Researcher: This site on a DUF306 domain-containing protein from a Flavobacteriaceae bacterium mixes exposed backbone and greasy side chains with charges of both signs. How does a 64-residue minibinder cover the grease while satisfying the polar groups?

Target: MRGLHFTTRLDSLNTMLFGAFIVIGLMGSCGGSKTLKESQIPAPSGLYHVIAIEEMSLSETQPTLNFDLEQNRLTGNAGCNQFGGRLILRQENISVDSLMATKMYCSDAVMAIEYKFLRHIGRPMQWTQNGDTLSLSADESPYIMIAVKTKDQ

Starting binder: MKEEEKKKVIKKAIELGLKDILKKMVDEPLKHPNAKNPKPEIMYIRPDGTYISFDAEEIKKILQ

This is the structural model for those sequences.
């Protein structure tokens, strides 16, 4: 609960540091204190459940996303099936390398949600986060998924 | 051709540190609700939405 509100304060100020680091950068590389490109918004971590997909609210079938930043993995349940892959997380982009899933069949309604979910996470997505709410979008779809962090991490 | 691609896909997943995830998918599919196939298939999903299917025994042999 506590860490929910600290995520928005520091990433908005990169322009101040940008000017100073440009001057220093002309003399060569400096380590440690000038890493501005990766920390604007805290990365998603832990377990999320998808509450909307393509503007459709989800209730009984909510895919899950488990972000393992220590091992760089994304795993979860897509509705009927488990999935997993290598998490590639950048400042504003997220993708999954070597996406794999089990191939079972549930009801048509569940499978329809799962198909949309897997299609989206199988391609690069843009992400932003506000508190516990993770928003995912893609270049060809202005809005694809909303997920909320689950308290039981 | 397809067999060579299957081995390459699994090798890459192992190099990316996904071996235990693959083992879990092969070993635990019976825990899914209403699962009737004791050895379900596993998909590698490409960015374009196409996929390659493996049966559980293919994965087990490659992982050994």
């Amino acid at each position: 609960m506590r860490g929910l509100h600290f995520t928005t304060r520091l990433d908005s100020l990169n322009t101040m540091l940008f000017g100073a680091f440009i001057v220093i950068g002309l003399m060569g590389s400096c380590g440690g204190s000038k890493t501005l490109k990766e920390s604007q918004i805290p990365a998603p971590s832990g377990l999320y459940h998808v509450i909307a997909i393509e503007e459709m609210s989800l209730s009984e079938t909510q895919p899950t996303l488990n972000f393992d930043l220590e091992q760089n993995r994304l795993t979860g349940n897509a509705g009927c099936n488990q999935f997993g892959g290598r998490l590639i997380l950048r400042q504003e982009n997220i993708s999954v390398d070597s996406l794999m899933a089990t191939k079972m069949y549930c009801s048509d309604a569940v499978m329809a949600i799962e198909y949309k979910f897997l299609r989206h996470i199988g391609r690069p997505m843009q992400w932003t986060q506000n508190g516990d709410t993770l928003s995912l979008s893609a270049d060809e779809s202005p809005y694809i998924m909303i997920a909320v962090k689950t308290k039981d991490q | 051709m397809k067999e060579e691609e299957k081995k390459k896909v699994i090798k890459k997943a192992i190099e990316l540190g996904l071996k235990d995830i693959l083992k879990k998918m092969v070993d635990e599919p019976l825990k899914h609700p209403n699962a009737k196939n004791p050895k379900p298939e596993i998909m590698y999903i490409r960015p374009d939405g196409t996929y390659i299917s493996f049966d559980a025994e293919e994965i087990k042999k490659i992982l050994q």

Modeller: All structures and outcomes here are inferred from prediction, with none measured. Residues numbered above 64 are the target's. The binder's first strand pairs with the backbone of L99, A101 and K103, while its two helices cover M100 and reach R73 and D97. Each round is compared with the incumbent, the best design so far.

Researcher: How would V9->I and K12->R in the first helix, with I42->V in the first strand, change the interaction?

Modeller: They are predicted to strengthen it, and all three are carried forward. R12 keeps the lysine's salt bridge to target D97 and adds a hydrogen bond to S98, as its branched, donor-rich tip allows. V42 settles against M100, which isoleucine only grazed, while position 9 still just brushes it. Either gain could contribute.

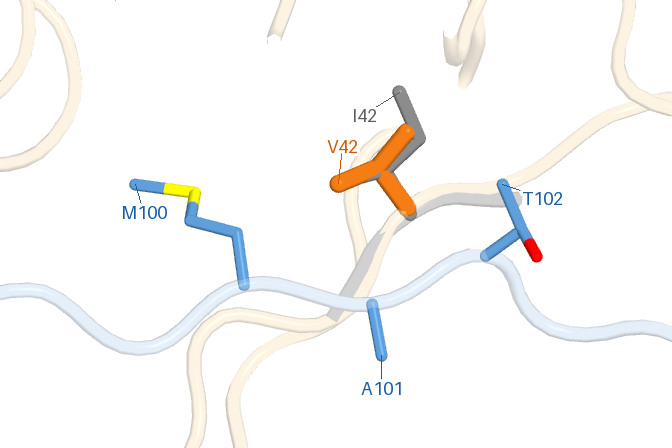
I42->V beside M100, A101 and T102, with the old side chain gray, the new one orange and target residues blue. Each close-up shows one of several predicted models, with close polar atoms joined by dashes; some don't hold up in repeat predictions, and the text doesn't count them.

Researcher: Tell me if M1->S at the N-terminus, E28->I in the second helix and H32->N in the following loop compromise binding.

Modeller: No, predicted binding is intact, though no better, so the incumbent stays. Position 1 is off the interface, I28 only skims target T102, and N32 gives up the histidine's faint touch on M104.

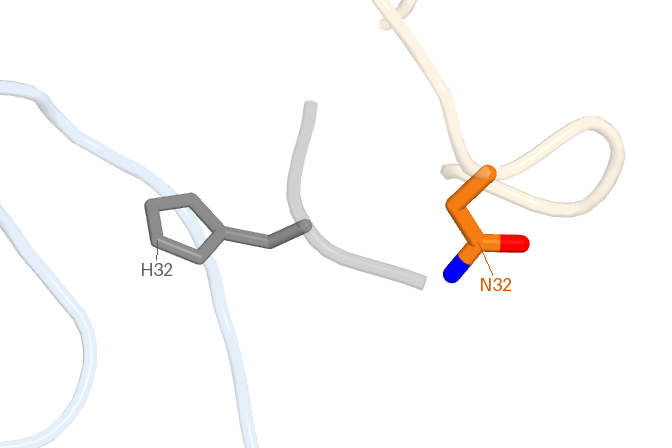
H32->N, with the old binder laid onto the new pose and no target residue close enough to draw.

Researcher: Can I order the loop swaps H32->N and N34->D, plus Y51->T in the second strand, without worrying about losing binding?

Modeller: Yes, binding is expected to hold steady, leaving the incumbent in place. N32 now meets M104 and hydrogen-bonds to the backbone of C80, but the short T51 loses the tyrosine's packing on K103. D34, like the asparagine, hardly reaches Y105. Gains and losses may cancel.

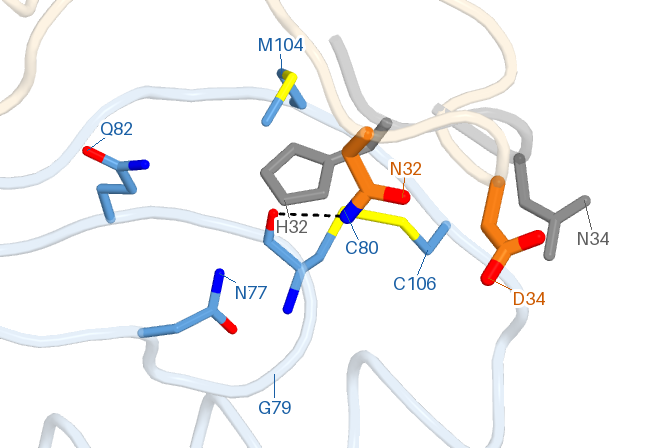
H32->N and N34->D near G79, C80, M104 and C106.

Researcher: What would L30->V in the second helix, V42->G in the first strand and P47->Q just beyond it do?

Modeller: They would weaken predicted binding greatly. V30 gains packing on Q82 and M104, and Q47 stays as marginal as the proline, but G42 has no side chain to lay against M100. Glycine also favors strands poorly, so I suspect it most.

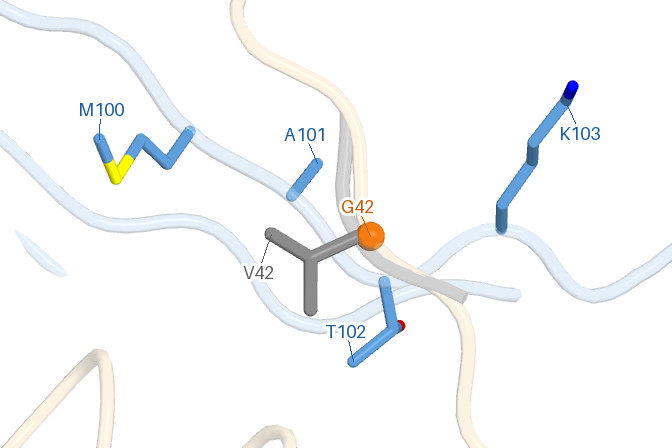
V42->G beside target residues M100 to K103.

Researcher: Do I21->M in the second helix, E41->L in the first strand and P47->T in the next loop compromise binding?

Modeller: No, the prediction is about level, and the incumbent stands. M21 leaves R73, keeps T75 and reaches G84, G85 and M100. L41 loses the salt bridge to K103 but retains the backbone pairing and packing, so that bridge looks dispensable in this combination.

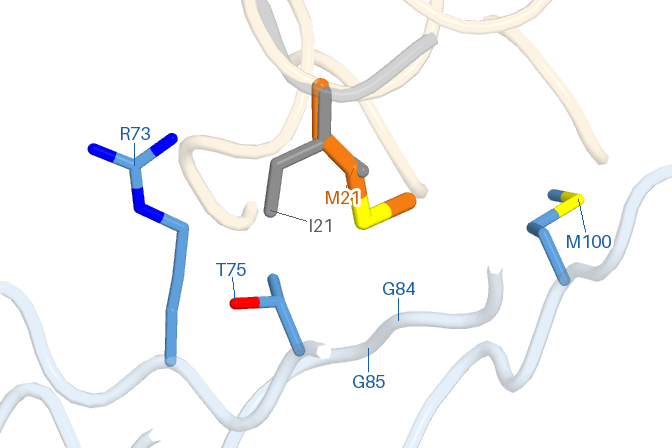
I21->M near R73, T75, G84, G85 and M100, with the old binder laid onto the new pose.

Researcher: Is it safe to order L16->Y in the first helix, L22->Y in the second and N37->D in the long loop?

Modeller: No, predicted binding drops sharply. Y16 gains a hydrogen bond to D97 but loses the leucine's backbone bond to R86. Y22 stays on M100 and bonds to the backbone of S98, while R12 lets go of S98 and D37 drifts from K103. Two bulky rings may displace the helices despite their new bonds.

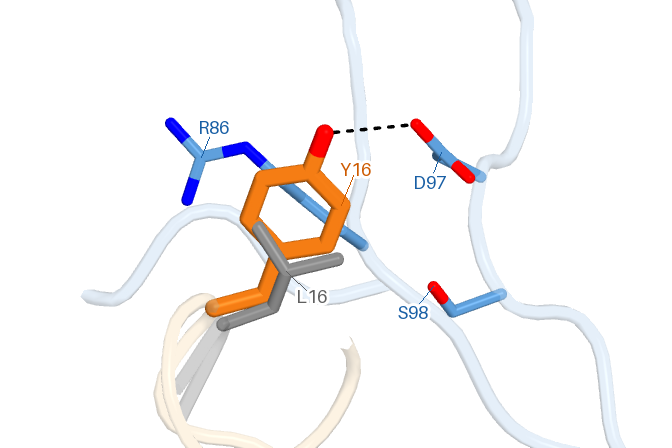
L16->Y beside R86, D97 and S98.

Researcher: How about G17->M between the helices, D20->W in the second helix and A35->M in the long loop?

Modeller: Modelled binding is much weaker. W20 lies against target R73 but cannot replace the aspartate's salt bridge. M17 keeps the backbone bond to R73, and M35 packs on M104 as alanine did. Losing the charge may hurt, as may replacing glycine in a tight turn.

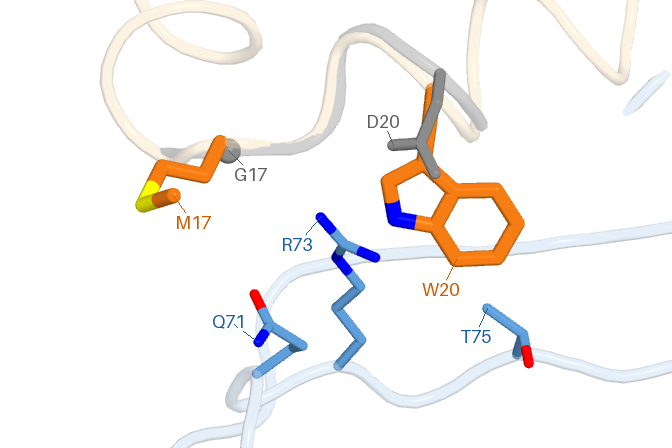
G17->M and D20->W near Q71, R73 and T75.

Researcher: Tell me whether R12->F in the first helix, with the loop swaps G17->V and N37->D, compromises binding.

Modeller: Yes, severely, in the prediction. F12 offers neither charge nor donors, and the links to D97 and S98 vanish. V17 packs on R73 but loses glycine's backbone bond to it, while D37 remains peripheral. Both ends of the first helix's hold seem to loosen, as L16 also leaves D97.

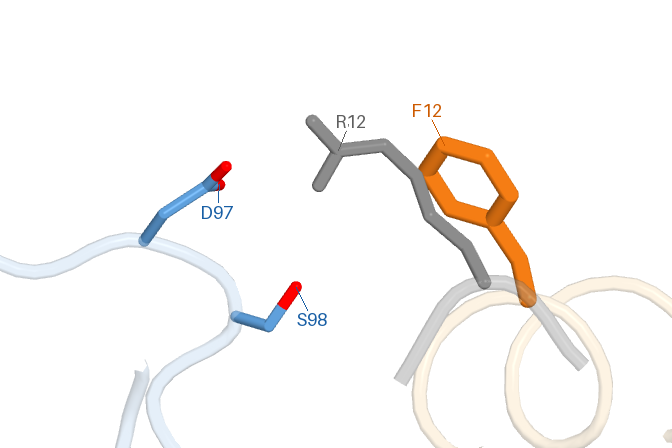
R12->F near D97 and S98.

Researcher: Can I order R12->M, along with L18->R and P29->L in the second helix, and keep binding?

Modeller: No, a large loss is predicted. M12 holds neither D97 nor S98. Leucine 18 lay against R73 and G85, whereas R18 brings a positive charge close to target R73 and R86, probably repelling both. L29 gains packing on T102 and M104, evidently too little to compensate.

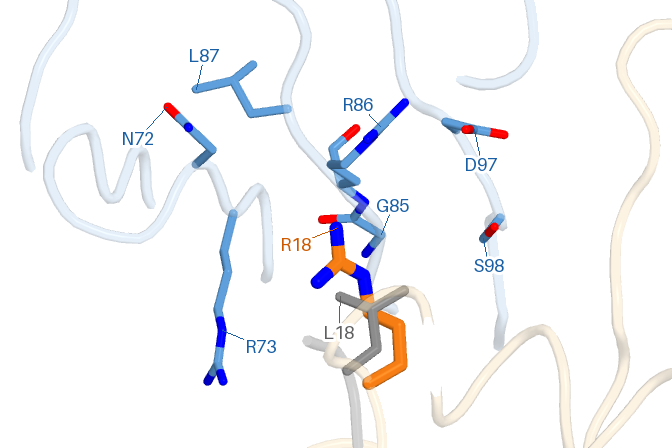
L18->R near R73, G85 and R86.

Researcher: How would I9->N in the first helix, M25->F in the second and H32->L in the loop affect things?

Modeller: They would weaken modelled binding considerably. N9 loses a light touch on M100, and L32 only brushes M104, like the histidine. F25 keeps the methionine's partners, F83 and M100 through T102, and adds Q82. A rigid ring may fit less well there, or the polar N9 may unsettle the binder's own packing.

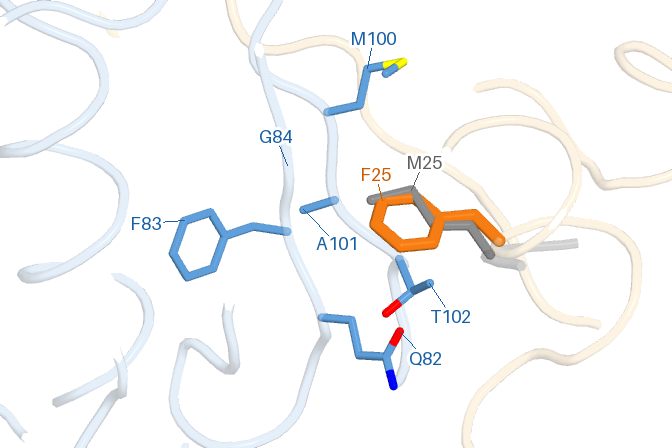
M25->F among Q82, F83, M100 and T102.

Researcher: Does L18->V in the second helix, with the loop swaps N34->L and K36->R, compromise binding?

Modeller: Yes, predicted binding falls. The shorter V18 keeps G85 but trades R73 for R86, and R12 loses its bond to S98. L34 stays marginal, while R36 gains a backbone bond to Y105. Valine's poorer fit in a helix could contribute, but the contacts don't settle it.

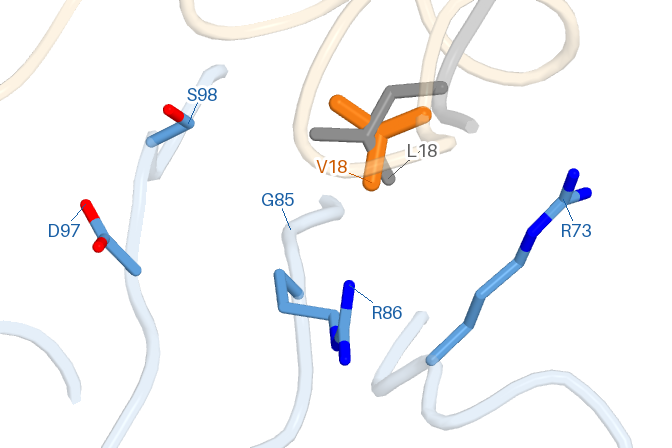
L18->V near R73, G85 and R86.

Researcher: Could I order A35->S in the loop, with Y44->D and I45->L in the first strand, without losing binding?

Modeller: Yes, it should hold steady by the prediction, so the incumbent remains. L45 preserves the backbone pairing with L99 and the packing on L99 and L118. D44 keeps M100 but leaves S98, and S35 leaves M104. Even the R12 bond to S98 goes, so that bond is apparently not essential.

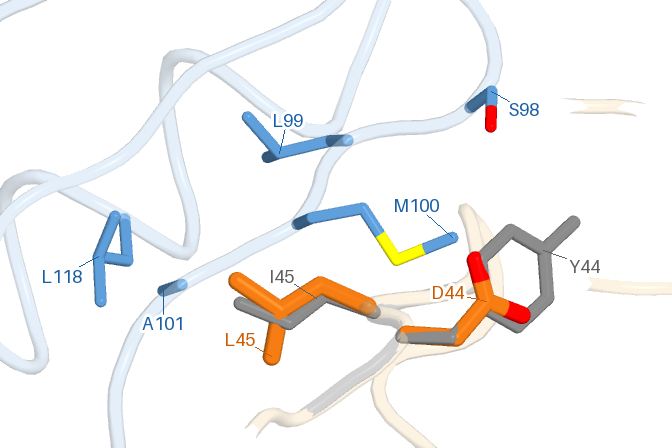
I45->L and Y44->D near S98, L99, M100 and L118.

Researcher: What would E28->I and P29->V in the second helix, plus N34->D in the loop, do?

Modeller: They are predicted to strengthen binding, and this becomes the incumbent. Where glutamate made no lasting contact, I28 packs on Q82, T102 and M104. V29 rests on T102, which proline only grazed, and D34 hydrogen-bonds to the backbone of Y105. E28->I and N34->D each appeared in level rounds, so replacing the proline may let them engage, though no variant isolates that.

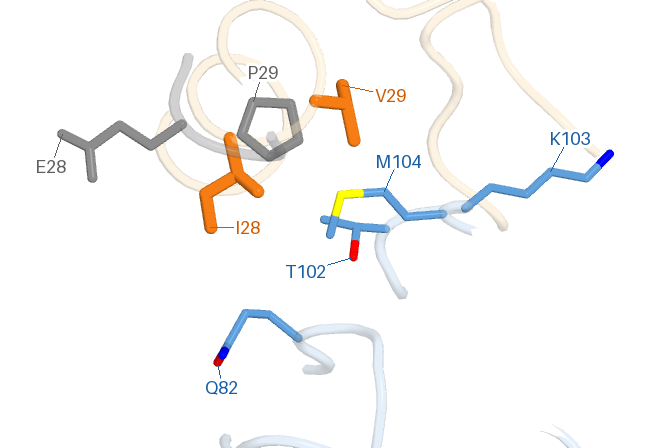
E28->I and P29->V beside Q82, T102 and M104.

Researcher: Tell me if D34->S and N37->P in the loop, with S53->D in the second strand, compromise binding.

Modeller: Yes, the computed interaction is weaker. S34 loses the bond to Y105, although P37 now packs on that ring, and D53 turns a hydrogen bond with K103 into a salt bridge. Proline may constrain the loop awkwardly, but these contacts don't explain the drop well.

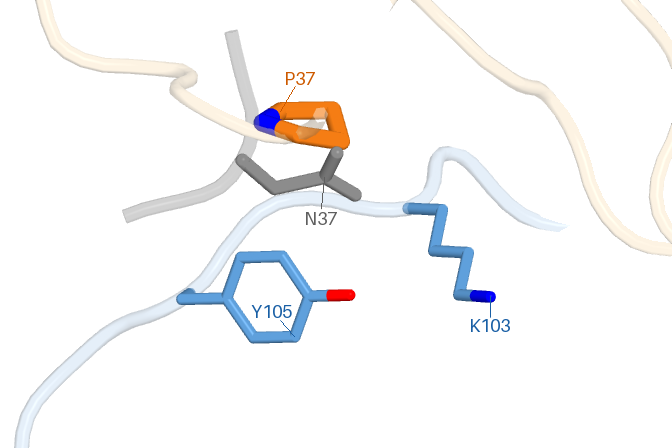
N37->P near K103 and Y105.

Researcher: Can I safely order L18->E in the second helix, D34->E in the loop and M43->Y in the first strand?

Modeller: No, binding is expected to drop. E18 still lies on G85 and forms no salt bridge with the nearby arginines. The longer E34 loses the bond to Y105. Y43 keeps its backbone pairing, but its side chain shifts from A101 to K103. Any of these could cost something.

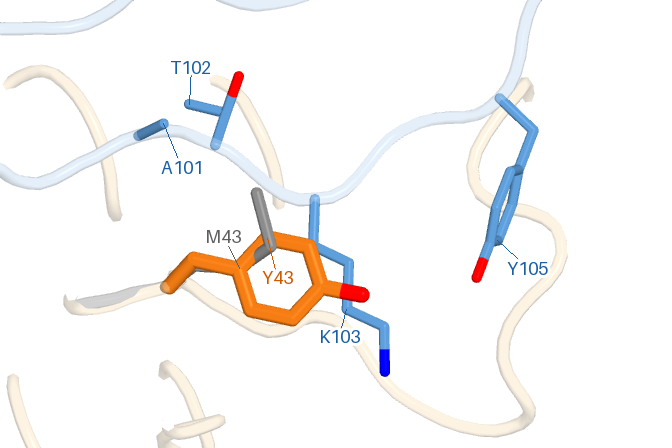
M43->Y beside A101, K103 and Y105.

Researcher: How would M25->Y and V29->Y in the second helix, with Y51->I in the second strand, change the interaction?

Modeller: They would weaken it greatly, according to the model. Y25 adds backbone bonds to F83 and G84, but Y29 leaves T102, I51 leaves K103, and I28 slips off Q82 and M104. Both rings tried at 25 accompany large losses, which suggests crowding, though neither came alone.

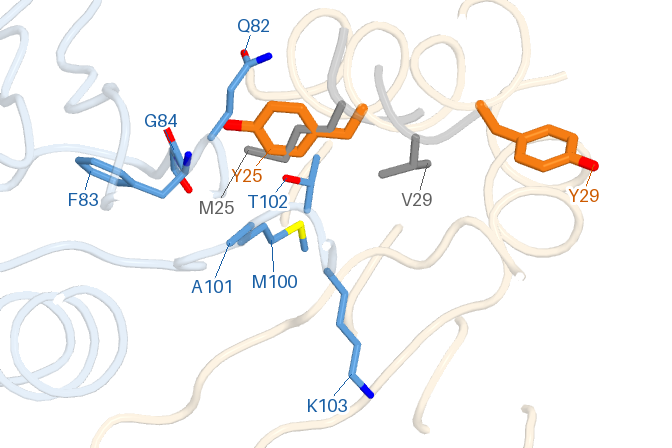
M25->Y and V29->Y near Q82, F83, G84 and T102.

Researcher: Do R12->H and L18->N in the helices, with M43->Y in the first strand, compromise binding?

Modeller: Yes, predicted binding declines. Histidine, shorter and mostly neutral, only grazes the D97 and S98 that arginine held. N18 keeps G85 with a more polar side chain, and Y43 again shifts from A101 to K103. The missing salt bridge is a plausible cause.

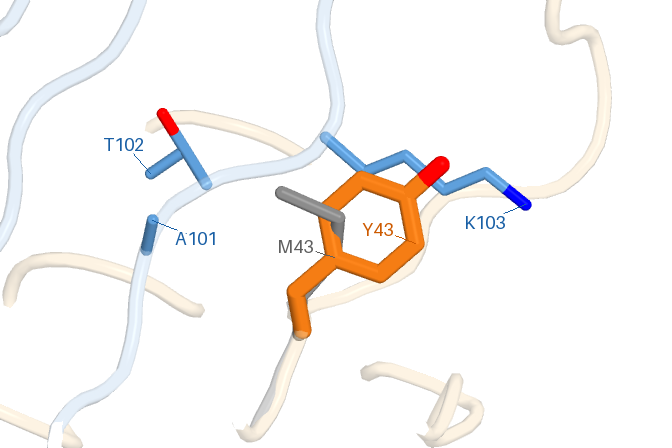
M43->Y beside A101, T102 and K103.

Researcher: Can I order K23->R in the second helix, D34->S in the loop and T50->S in the second strand without worry?

Modeller: Yes, modelled binding holds steady, and the incumbent stays. Positions 23 and 50 are off the interface. S34 loses the Y105 bond at no clear cost, which points toward N37->P or S53->D for the earlier drop.

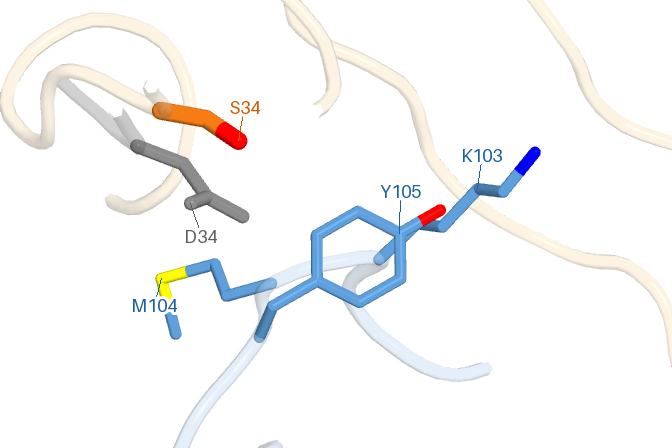
D34->S near K103, M104 and Y105.

Researcher: What would I10->Q and L16->Y in the first helix, with E41->D in the first strand, do?

Modeller: They would weaken predicted binding markedly. Q10 loses a slight contact with M100. Y16 again forfeits the backbone bond to R86, and this time leaves D97. D41 loses the K103 salt bridge, but so did leucine without harm, so I suspect the helix swaps more.

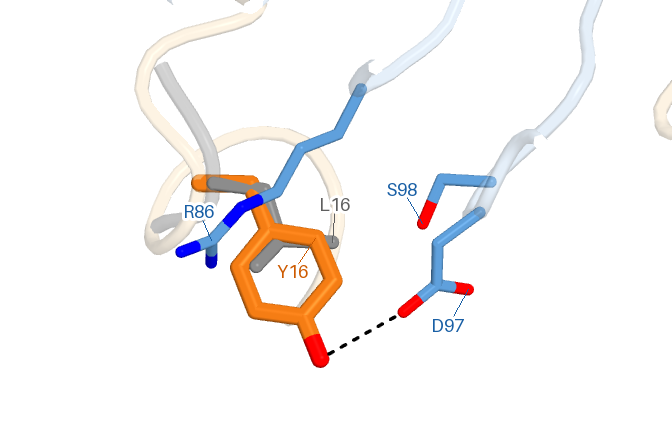
L16->Y near R86, D97 and S98.

Researcher: Which design comes out best overall?

Modeller: The one carrying V9->I, K12->R, E28->I, P29->V, N34->D and I42->V. It is predicted to bind far better than the start, with a confidently modelled interface.

Final binder: MKEEEKKKIIKRAIELGLKDILKKMVDIVLKHPDAKNPKPEVMYIRPDGTYISFDAEEIKKILQ

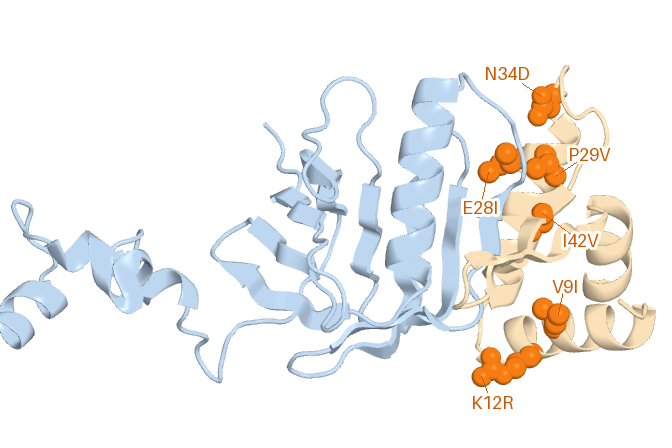
The final complex, with the target pale blue, the binder pale orange and side chains that differ from the start as orange spheres.

Researcher: So what does this target want from a binder?

Modeller: The predictions favor a strand whose backbone at 41, 43 and 45 pairs with target K103, A101 and L99, with isoleucine or leucine at 45 against L118. Alongside, they favor non-aromatic hydrophobic residues: leucines at 16, 18 and 22, methionine at 25 over F83 and M100, and isoleucine and valine at 28 and 29 around T102. Opposite charges suit the rim, with R12 facing target D97 and D20 facing R73. The side-chain bonds from 34 and 41 appear more negotiable.

Since the swaps came in groups, the warnings are inferences. The predictions disfavor rings at 16, 25 and 43, an uncharged residue at 12, and any tested replacement of L18, especially a positive charge beside the target's arginines. They also favor keeping glycine in the turn at 17 and out of the strand at 42.